The target is a bacterial protein that contains a TonB C-terminal domain. Its site is a patch of strands and loops where several positively charged side chains lie near a glutamate and a few small hydrophobic residues.

Target sequence: MKKRIAILSSILGLQFSAVAQANNYADVKLTHLDPEKSAATWVRTKQVTPRYPMDLAMKGIAGCGVFKLTVDEDGNSQDIELVSSIPKKVIFKPAKKVIKKWRWENVSGQPNQAEEKVIRLDFCMGGSSEEEAKARCAEQAKLQCE

The binder is an antibody Fv, with this starting sequence: VH: QVQLQESGPGLVKPSETLSLTCTVSGFSEKKYSDHWVRQAPGKGLEWLGVIDDDGDTFYNTPFTSRLTISVDTSKNQFSLKLSSVTAADTAVYYCARGEYSYMEHWGQGTLVTVSS VL: EIVLTQSPDFQSVTPKEKVTITCRASQSVLLVLHWYQQKPDQSPKLLIKHASQLESGIPSRFSGSGSGTDFTLTINSLEAEDAATYYCQQRLNNPTTFGQGTKLEIK

A model of the two together, with the target as the first chain:
């Protein structure tokens, strides 16, 4: 869920309790662990902020995952494996579905070649604005994801 | 070879909806994104938004409440709708296609004037 | 949003001179920086993609360099037909942004 669901309604008091929830904002942060983004052949340029996995968003699950994958010569994600996650049992399958749909662009100036990657995703929820959600995700990304 | 052509009304009244269509001819063998870019008279290029080949859209921040980009694959067309226009929306409107981050094919542009 | 600032805004140049146009990004765009030429009353035309890759059909007098935040477009021996406005553009991140443009006139 990339879109913010920040709906404030001036409707009659019967509806204020349903709309005034504090954690309507979310963010997803991609970190290039190996290679680092500055040295990577393949990067995301289509939509840099990844989509929040639907299953995680609906359950209110925040967390992180570290993944190993291959970006093939066509810019598609292949062979996606979980290295670590928090929480342990619920991150991989929803995150894999998102990563498998990603399309990558070769920005290196070199011929298209497959690239093995280690990446980290952070899934962050809460706050009163998009900027607060992004700041929370930036801080979370500094912590170990084990 | 890919070619793009804008079409639509050249004159739109304030508060109405500007509606443009880009017709694409030729075959794209690579993954692509379809963009709308505009240029006010005497001004620089302003990116409006994009629809990617998988149907995903992104609209530039000032336009998120007014802009809709859609595709009609049966006609090889993608479209722009900009609601609640003002004189500030007077510009030449371009459609463009490229491999995600750059735009290698451009239409010839169409002038849209918003006149009160 | 990543702001691209070009320099100069305008330059009057003589044919056969070397011309350099710069583009500075407010944060790193890696190599995801592209250059366009727009002649009067024409649509933009892609010149250079990914900082330095010359697009097919573009004369070799055009070249690009840079990475990160600082980029340069060079025209090594200006021809009269190069009178145009030049734009840099990035989409490492959405939204896509353009520089404000650099207009070259021939003297």
């Amino acid at each position: 869920m990339k879109k913010r669901i920040a709906i404030l309604s001036s409707i009659l008091g019967l509806q204020f309790s349903a709309v005034a929830q504090a954690n309507n904002y979310a963010d997803v942060k991609l970190t290039h662990l190996d290679p680092e983004k500055s040295a990577a052949t393949w990067v995301r340029t289509k939509q840099v902020t990844p989509r929040y996995p639907m299953d995680l968003a609906m359950k209110g699950i925040a967390g992180c995952g570290v993944f190993k994958l291959t970006v093939d010569e066509d810019g598609n994600s292949q062979d996606i494996e979980l290295v670590s996650s928090i929480p342990k049992k619920v991150i991989f399958k929803p995150a894999k579905k998102v990563i498998k749909k990603w399309r990558w662009e070769n920005v290196s100036g070199q011929p298209n070649q497959a690239e093995e990657k280690v990446i980290r995703l952070d899934f962050c929820m809460g706050g009163s604005s998009e900027e607060e959600a992004k700041a929370r995700c930036a801080e979370q990304a500094k912590l170990q994801c084990e | 070879q890919v070619q793009l052509q804008e079409s639509g009304p050249g004159l739109v009244k304030p508060s109405e909806t500007l509606s443009l269509t880009c017709t694409v001819s030729g075959f794209s063998e690579k993954k692509y994104s379809d963009h709308w870019v505009r240029q006010a008279p005497g001004k620089g290029l302003e990116w409006l938004g994009v629809i990617d080949d998988d149907g995903d859209t992104f609209y530039n921040t000032p336009f998120t409440s007014r802009l809709t980009i859609s595709v009609d694959t049966s006609k090889n067309q993608f479209s722009l709708k900009l609601s609640s226009v003002t004189a500030a929306d007077t510009a030449v409107y371009y459609c463009a296609r490229g491999e995600y981050s750059y735009m290698e094919h451009w239409g010839q542009g169409t002038l849209v004037t918003v006149s009160s | 949003e990543i702001v691209l600032t070009q320099s100069p805004d305008f330059q009057s140049v003589t044919p056969k001179e070397k011309v350099t146009i710069t583009c500075r990004a407010s944060q790193s765009v890696l190599l995801v920086l592209h250059w366009y030429q727009q002649k009067p009353d024409q649509s933009p035309k892609l010149l250079i993609k990914h900082a330095s890759q010359l697009e097919s059909g573009i004369p070799s007098r055009f070249s690009g360099s840079g990475s990160g935040t600082d980029f340069t477009l060079t025209i090594n021996s200006l021809e009269a037909e190069d009178a145009a406005t030049y734009y840099c553009q990035q989409r490492l991140n959405n939204p896509t942004t353009f520089g404000q443009g650099t207009k070259l006139e021939i003297k």

Binder residues are always marked heavy or light, and unmarked residues belong to the target. Numbering runs sequentially along each chain. All structures and outcomes here are computed predictions, and none has been measured.

At the start, heavy D54 and heavy D56 form salt bridges with the target's K46, and heavy D56 also pairs with R51. Heavy S101 and light H50 hydrogen-bond to E105, while light V32 rests against T45 and V107. Each round makes one or more substitutions in the parent sequence, meaning the best design so far, and is judged against it.

What does heavy Y100V do in CDR-H3? It is predicted to be harmful. The tyrosine lies against K46 and R103, and with valine the complex cannot be modelled reliably. An aromatic ring offers a broad surface to the long side chains of lysine and arginine and can attract their positive ends. Valine is probably too short to replace that surface. The parent sequence keeps its tyrosine.

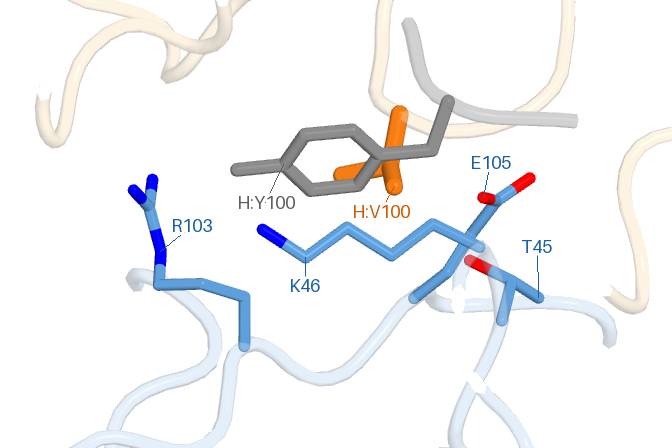
Heavy Y100V is shown with the old side chain in gray, the new one in orange, and target residues T45, K46, R103 and E105 in blue. These views use one predicted model apiece and draw its polar contacts as dashes; only those that persist from model to model count as bonds in the text.

How does the design respond to heavy D52F/E99R with light R91K? This combination is predicted to be helpful, and it becomes the parent sequence. In CDR-H2, heavy F52 rests on K46 as the aspartate did, but brings a larger, nonpolar surface. In CDR-H3, heavy E99 only grazes E105, whereas heavy R99 hydrogen-bonds to the backbone of D74. In CDR-L3, light R91 lies against K46, while its lysine replacement just brushes V48.

The binder also shifts on the target, so that heavy D53 gains a salt bridge with R103 and heavy D54 pairs with K101 and R103. Better charge pairing is a plausible source of the gain, though no single substitution can take the credit.

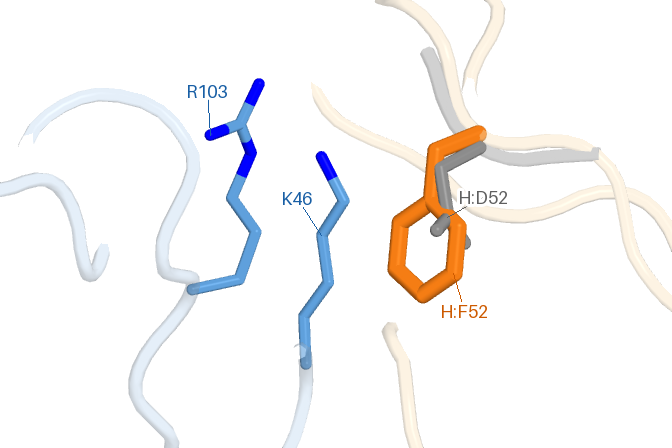
Heavy D52F is shown beside target K46 and R103, with the old binder laid onto the new pose.

What follows from light H50G in CDR-L2? The prediction is that it is very harmful. The histidine hydrogen-bonds to E105 and the backbone of N106, and it sits against V107. The glycine variant has no dependable placement on the target. Without a side chain it cannot supply those interactions, and it may also loosen the loop. The histidine stays.

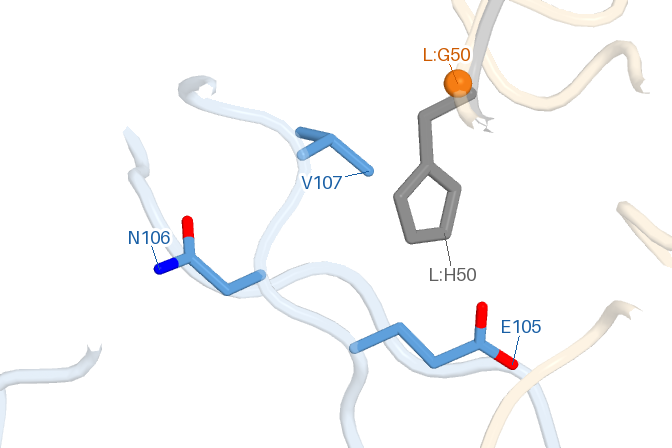
Light H50G is overlaid on the earlier design's pose, with target E105, N106 and V107.

What about heavy F52D/R99T together with light N93G? These substitutions are predicted to be very harmful, and none is kept. In the parent sequence, heavy F52 contacts K46, heavy R99 bonds to the D74 backbone, and light N93 in CDR-L3 leans on V48. No trustworthy complex emerges for the variant. Every replacement is smaller than the residue it displaces, so the binder may lose its reach in several places at once, but the effects cannot be separated.

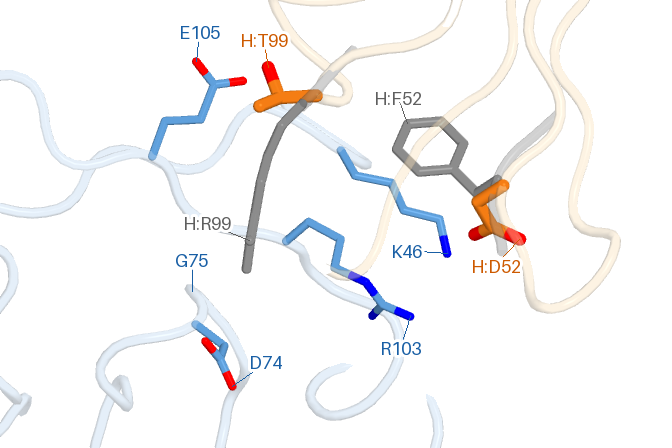
Heavy F52D/R99T is laid onto the earlier design's pose, near target K46, D74, G75, R103 and E105.

How does light K91L fare in CDR-L3? Leucine here is predicted to be very harmful. The lysine makes only glancing contact with V48, yet the variant cannot be placed with confidence, so direct contacts do not explain the size of the loss. Since the starting arginine also supports a modelled complex, this position may need a long, positively charged side chain. The lysine remains.

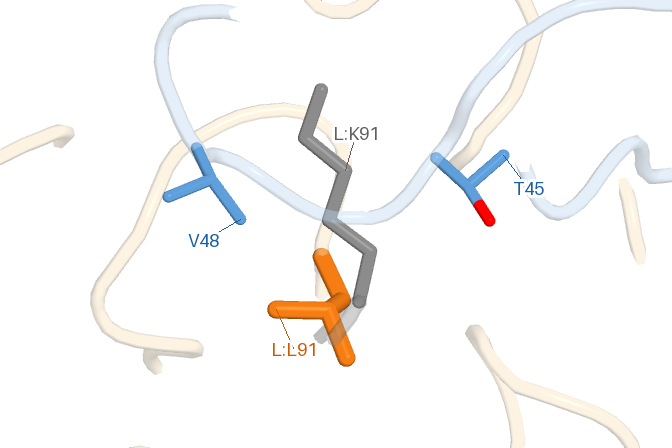
Light K91L is shown with target T45 and V48.

What happens with heavy F52D/R99K/M103L? The set is predicted to be harmful. Heavy D52 keeps the contact with K46 and adds a salt bridge to it. Heavy K99, however, merely brushes E105 and lacks the arginine's bond to the D74 backbone. Heavy position 103 in CDR-H3 has no lasting target contact as either methionine or leucine.

The binder shifts, bringing heavy K31 to the D74 backbone, light L30 to S38 and light L31 to S108. Meanwhile heavy D54 loses its salt bridges with K101 and R103, and heavy D56 loses its pairing with K101. The new interactions apparently do not make up for the disrupted charge network, and the parent sequence stands.

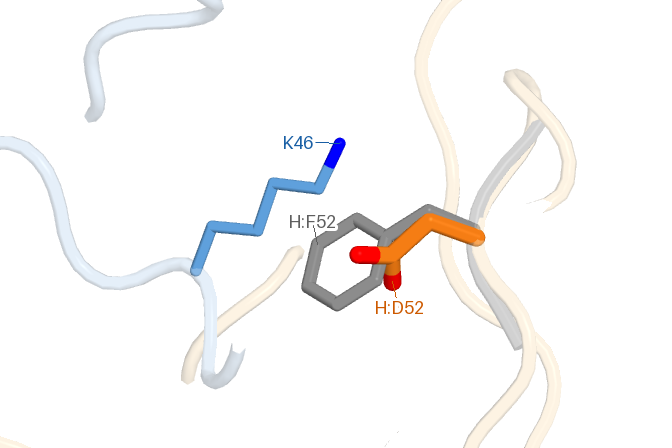
Heavy F52D is shown at target K46, with the old binder superimposed on the new pose.

What is the effect of light L30S in CDR-L1? Serine is predicted to be helpful and is carried into the parent sequence. The leucine lies against K37, while the serine has no persistent contact with the target, so the contacts alone do not account for the gain. One possibility is that a small polar residue suits this edge of the interface better than a hydrophobic one next to a lysine.

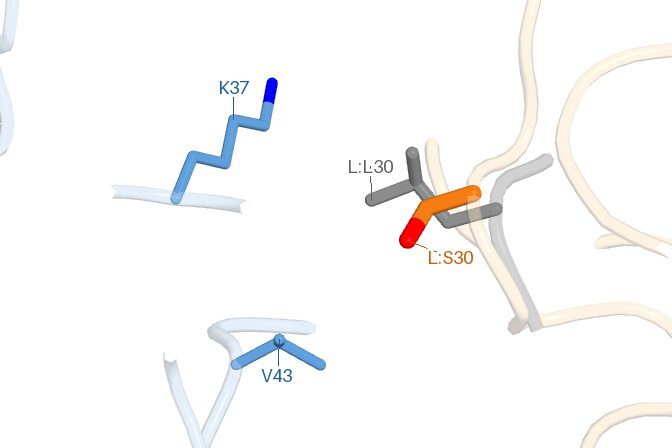
Light L30S is shown with target K37 and V43.

How does light S30D/L31K/K91R compare? It is predicted to be harmless, leaving the design about where it was. Light D30 gains a salt bridge with K37, and light R91 hydrogen-bonds to the backbone of T45 and K46, residues the lysine hardly reaches. On the other hand, light K31 only skims V107, where the leucine sits closely, and heavy F52 loses the contact it makes with R103 in the parent sequence. Gains and losses may cancel, and the substitutions are not adopted.

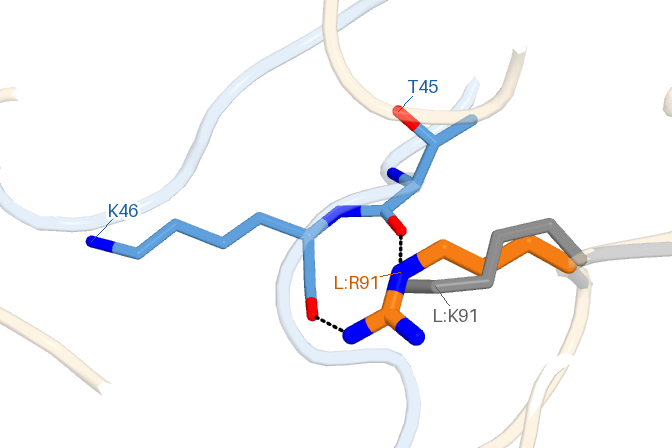
Light K91R is shown next to target T45 and K46.

What does heavy S28T do in CDR-H1? This substitution is predicted to be harmless, with no clear change either way. Neither serine nor threonine keeps up any contact with the target. An extra methyl group away from the interface presumably has little to act on, and the parent sequence retains serine.

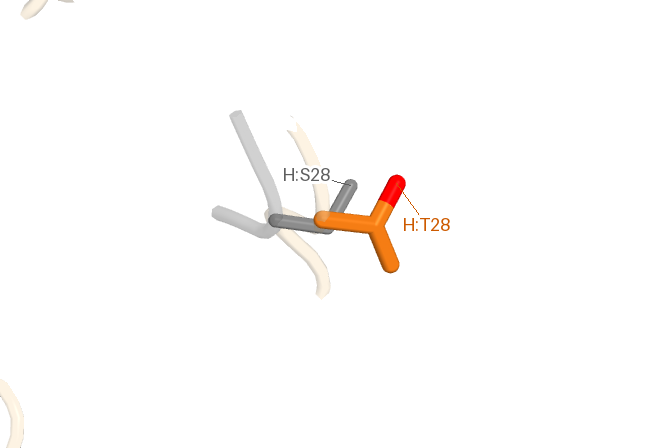
Heavy S28T is shown with no target residue close enough to be drawn.

What comes of light Q53Y in CDR-L2? The tyrosine is predicted to be harmful. It preserves the glutamine's contact with G109 and adds a hydrogen bond to the S108 backbone. Elsewhere, though, heavy F52 and heavy Y100 both lose contact with R103, and heavy Y100 loses its backbone hydrogen bond to E105. A bulky ring at the rim may nudge the heavy chain away from more valuable interactions. The glutamine is kept.

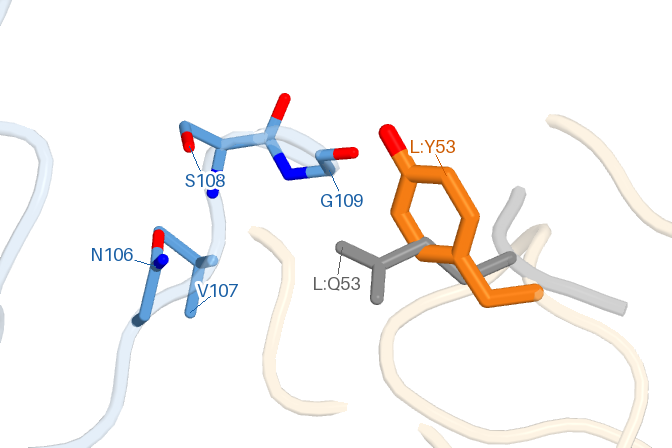
Light Q53Y is shown along target N106, V107, S108 and G109.

And light L31I, in CDR-L1? The predicted effect is very harmful. Isoleucine contacts V107 just as leucine does, but heavy F52 parts from R103 and the backbone hydrogen bond between heavy Y100 and E105 disappears. Isoleucine branches closer to the backbone, which could alter the loop and the way the binder sits. That reading fits the tolerance of unbranched lysine here in an earlier combination, although the contacts only partly explain so large a loss. Leucine stays in place.

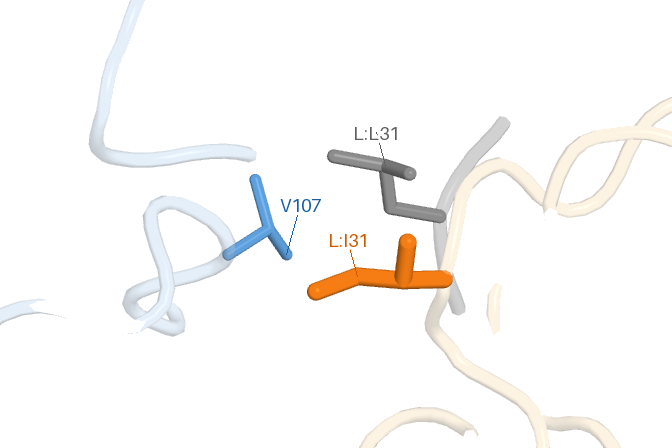
Light L31I is shown beside target V107.

How does heavy D53H play out in CDR-H2? It is predicted to be very harmful and is set aside. The aspartate forms a salt bridge with R103, and the histidine variant finds no convincing position on the target. Histidine is bulkier and mostly uncharged at neutral pH. Because this substitution is made alone, it gives good reason to infer that an acidic partner for R103 matters.

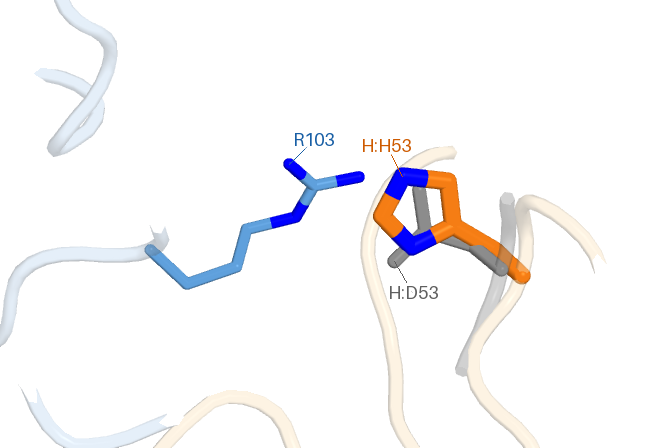
Heavy D53H is placed on the earlier design's pose, with target R103.

What results from heavy K31L/F52Y/S101Q, which spans all the heavy CDRs? Together they are predicted to be very harmful. In the parent sequence, heavy K31 is near the like-charged R103, and heavy F52 lies against K46 and R103. Heavy S101 touches T45 and hydrogen-bonds to E105 through both backbone and side chain.

The variant docks differently. Heavy L31 meets V43, R44, T45, E105 and V107, and heavy Y52 moves to K37. Heavy Q101 bonds to the backbone of A39 and A40 and touches A39 and S108. Glutamine may be too large for the serine's place, but this round cannot single it out. The parent sequence is unchanged.

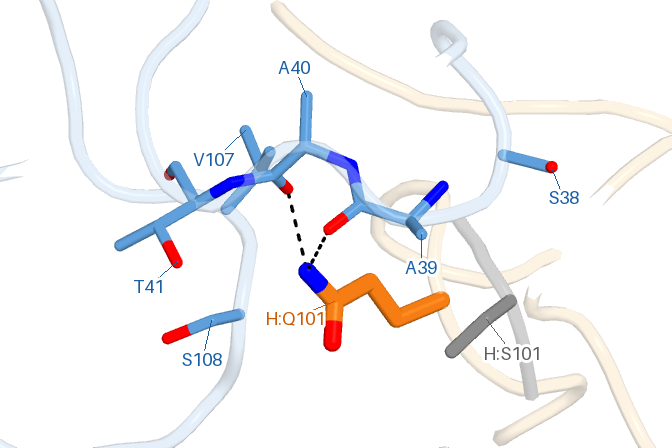
Heavy S101Q is shown with target S38, A39, A40, T41, V107 and S108, with the old binder laid onto the new pose.

Where does heavy K31F/D54K with light L31T lead? This combination is predicted to be very harmful and is not carried forward. Heavy D54 pairs with K46, K101 and R103 in the parent sequence, and the variant yields no reliable complex. A lysine facing those positive charges would probably be repelled. Heavy K31F removes a like charge near R103 but adds bulk, and light L31T replaces the leucine on V107 with another residue that branches near the backbone. Any of these could contribute.

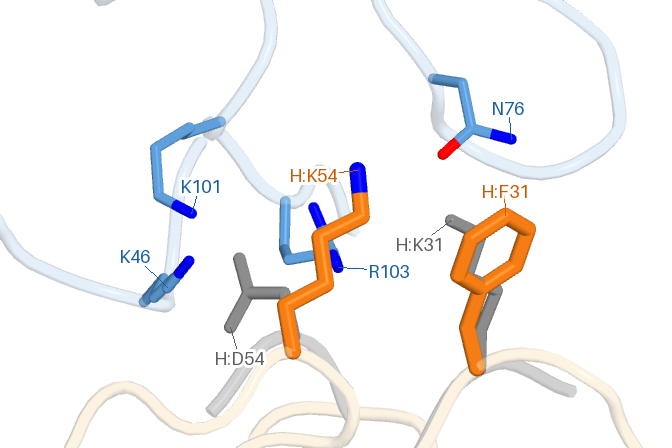
Heavy K31F/D54K is overlaid on the earlier design's pose, among target K46, N76, K101 and R103.

What does heavy D54E/R99G/Y100R bring? The prediction is again very harmful, so the parent sequence holds. Beforehand, heavy D54 pairs with K46, K101 and R103, heavy R99 bonds to the D74 backbone, and heavy Y100 lies against R103 and E105, with a backbone hydrogen bond to the latter. Afterwards, the binder's position is too uncertain to read. Glutamate keeps the charge but changes its reach, glycine removes a side chain, and arginine could repel R103. Their separate shares are unknown.

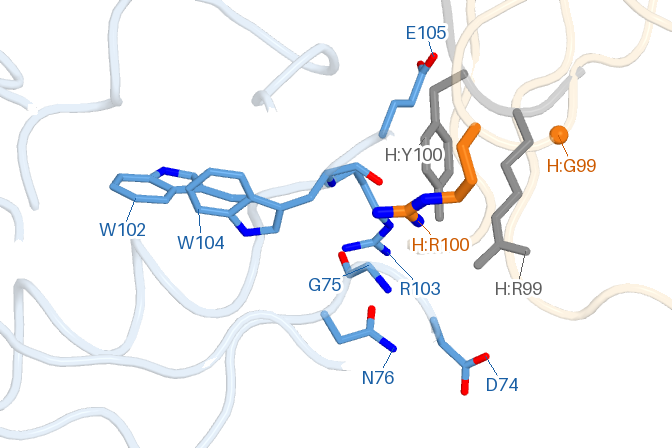
Heavy R99G/Y100R is laid onto the earlier design's pose, with target residues including D74, N76, R103 and E105.

The best design overall carries heavy D52F/E99R and light L30S/R91K. It is predicted to be far better than the starting design, and its interface is modelled with moderate confidence.

Final sequence: VH: QVQLQESGPGLVKPSETLSLTCTVSGFSEKKYSDHWVRQAPGKGLEWLGVIFDDGDTFYNTPFTSRLTISVDTSKNQFSLKLSSVTAADTAVYYCARGRYSYMEHWGQGTLVTVSS VL: EIVLTQSPDFQSVTPKEKVTITCRASQSVSLVLHWYQQKPDQSPKLLIKHASQLESGIPSRFSGSGSGTDFTLTINSLEAEDAATYYCQQKLNNPTTFGQGTKLEIK

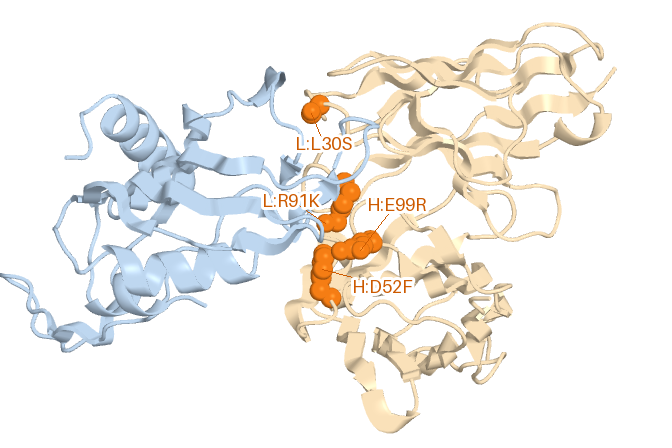
The whole final complex is shown with the target in pale blue, the binder in pale orange, and the side chains that differ from the start as orange spheres.

The predictions favor an acidic CDR-H2 facing the target's basic patch, with aspartates at heavy 53, 54 and 56 pairing with K46, R51, K101 and R103. Alongside it they favor an aromatic heavy Y100 against R103 and E105, and the combination of heavy F52 on K46 and R103 with heavy R99 reaching the D74 backbone, though neither of that pair is tested alone. Around E105 they favor hydrogen-bonding partners, namely light H50 and the small heavy S101. Elsewhere on the light chain, they favor a small polar residue at position 30, leucine at 31 against V107, and lysine or arginine at 91.

The same predictions argue against removing negative charge opposite K101 and R103, shrinking heavy Y100 or light H50, or placing leucine at light 91. They also disfavor branching near the backbone at light 31 and a bulky ring at light 53. Above all, they favor preserving the heavy chain's contacts around K101, R103 and E105 over gaining new ones at the rim.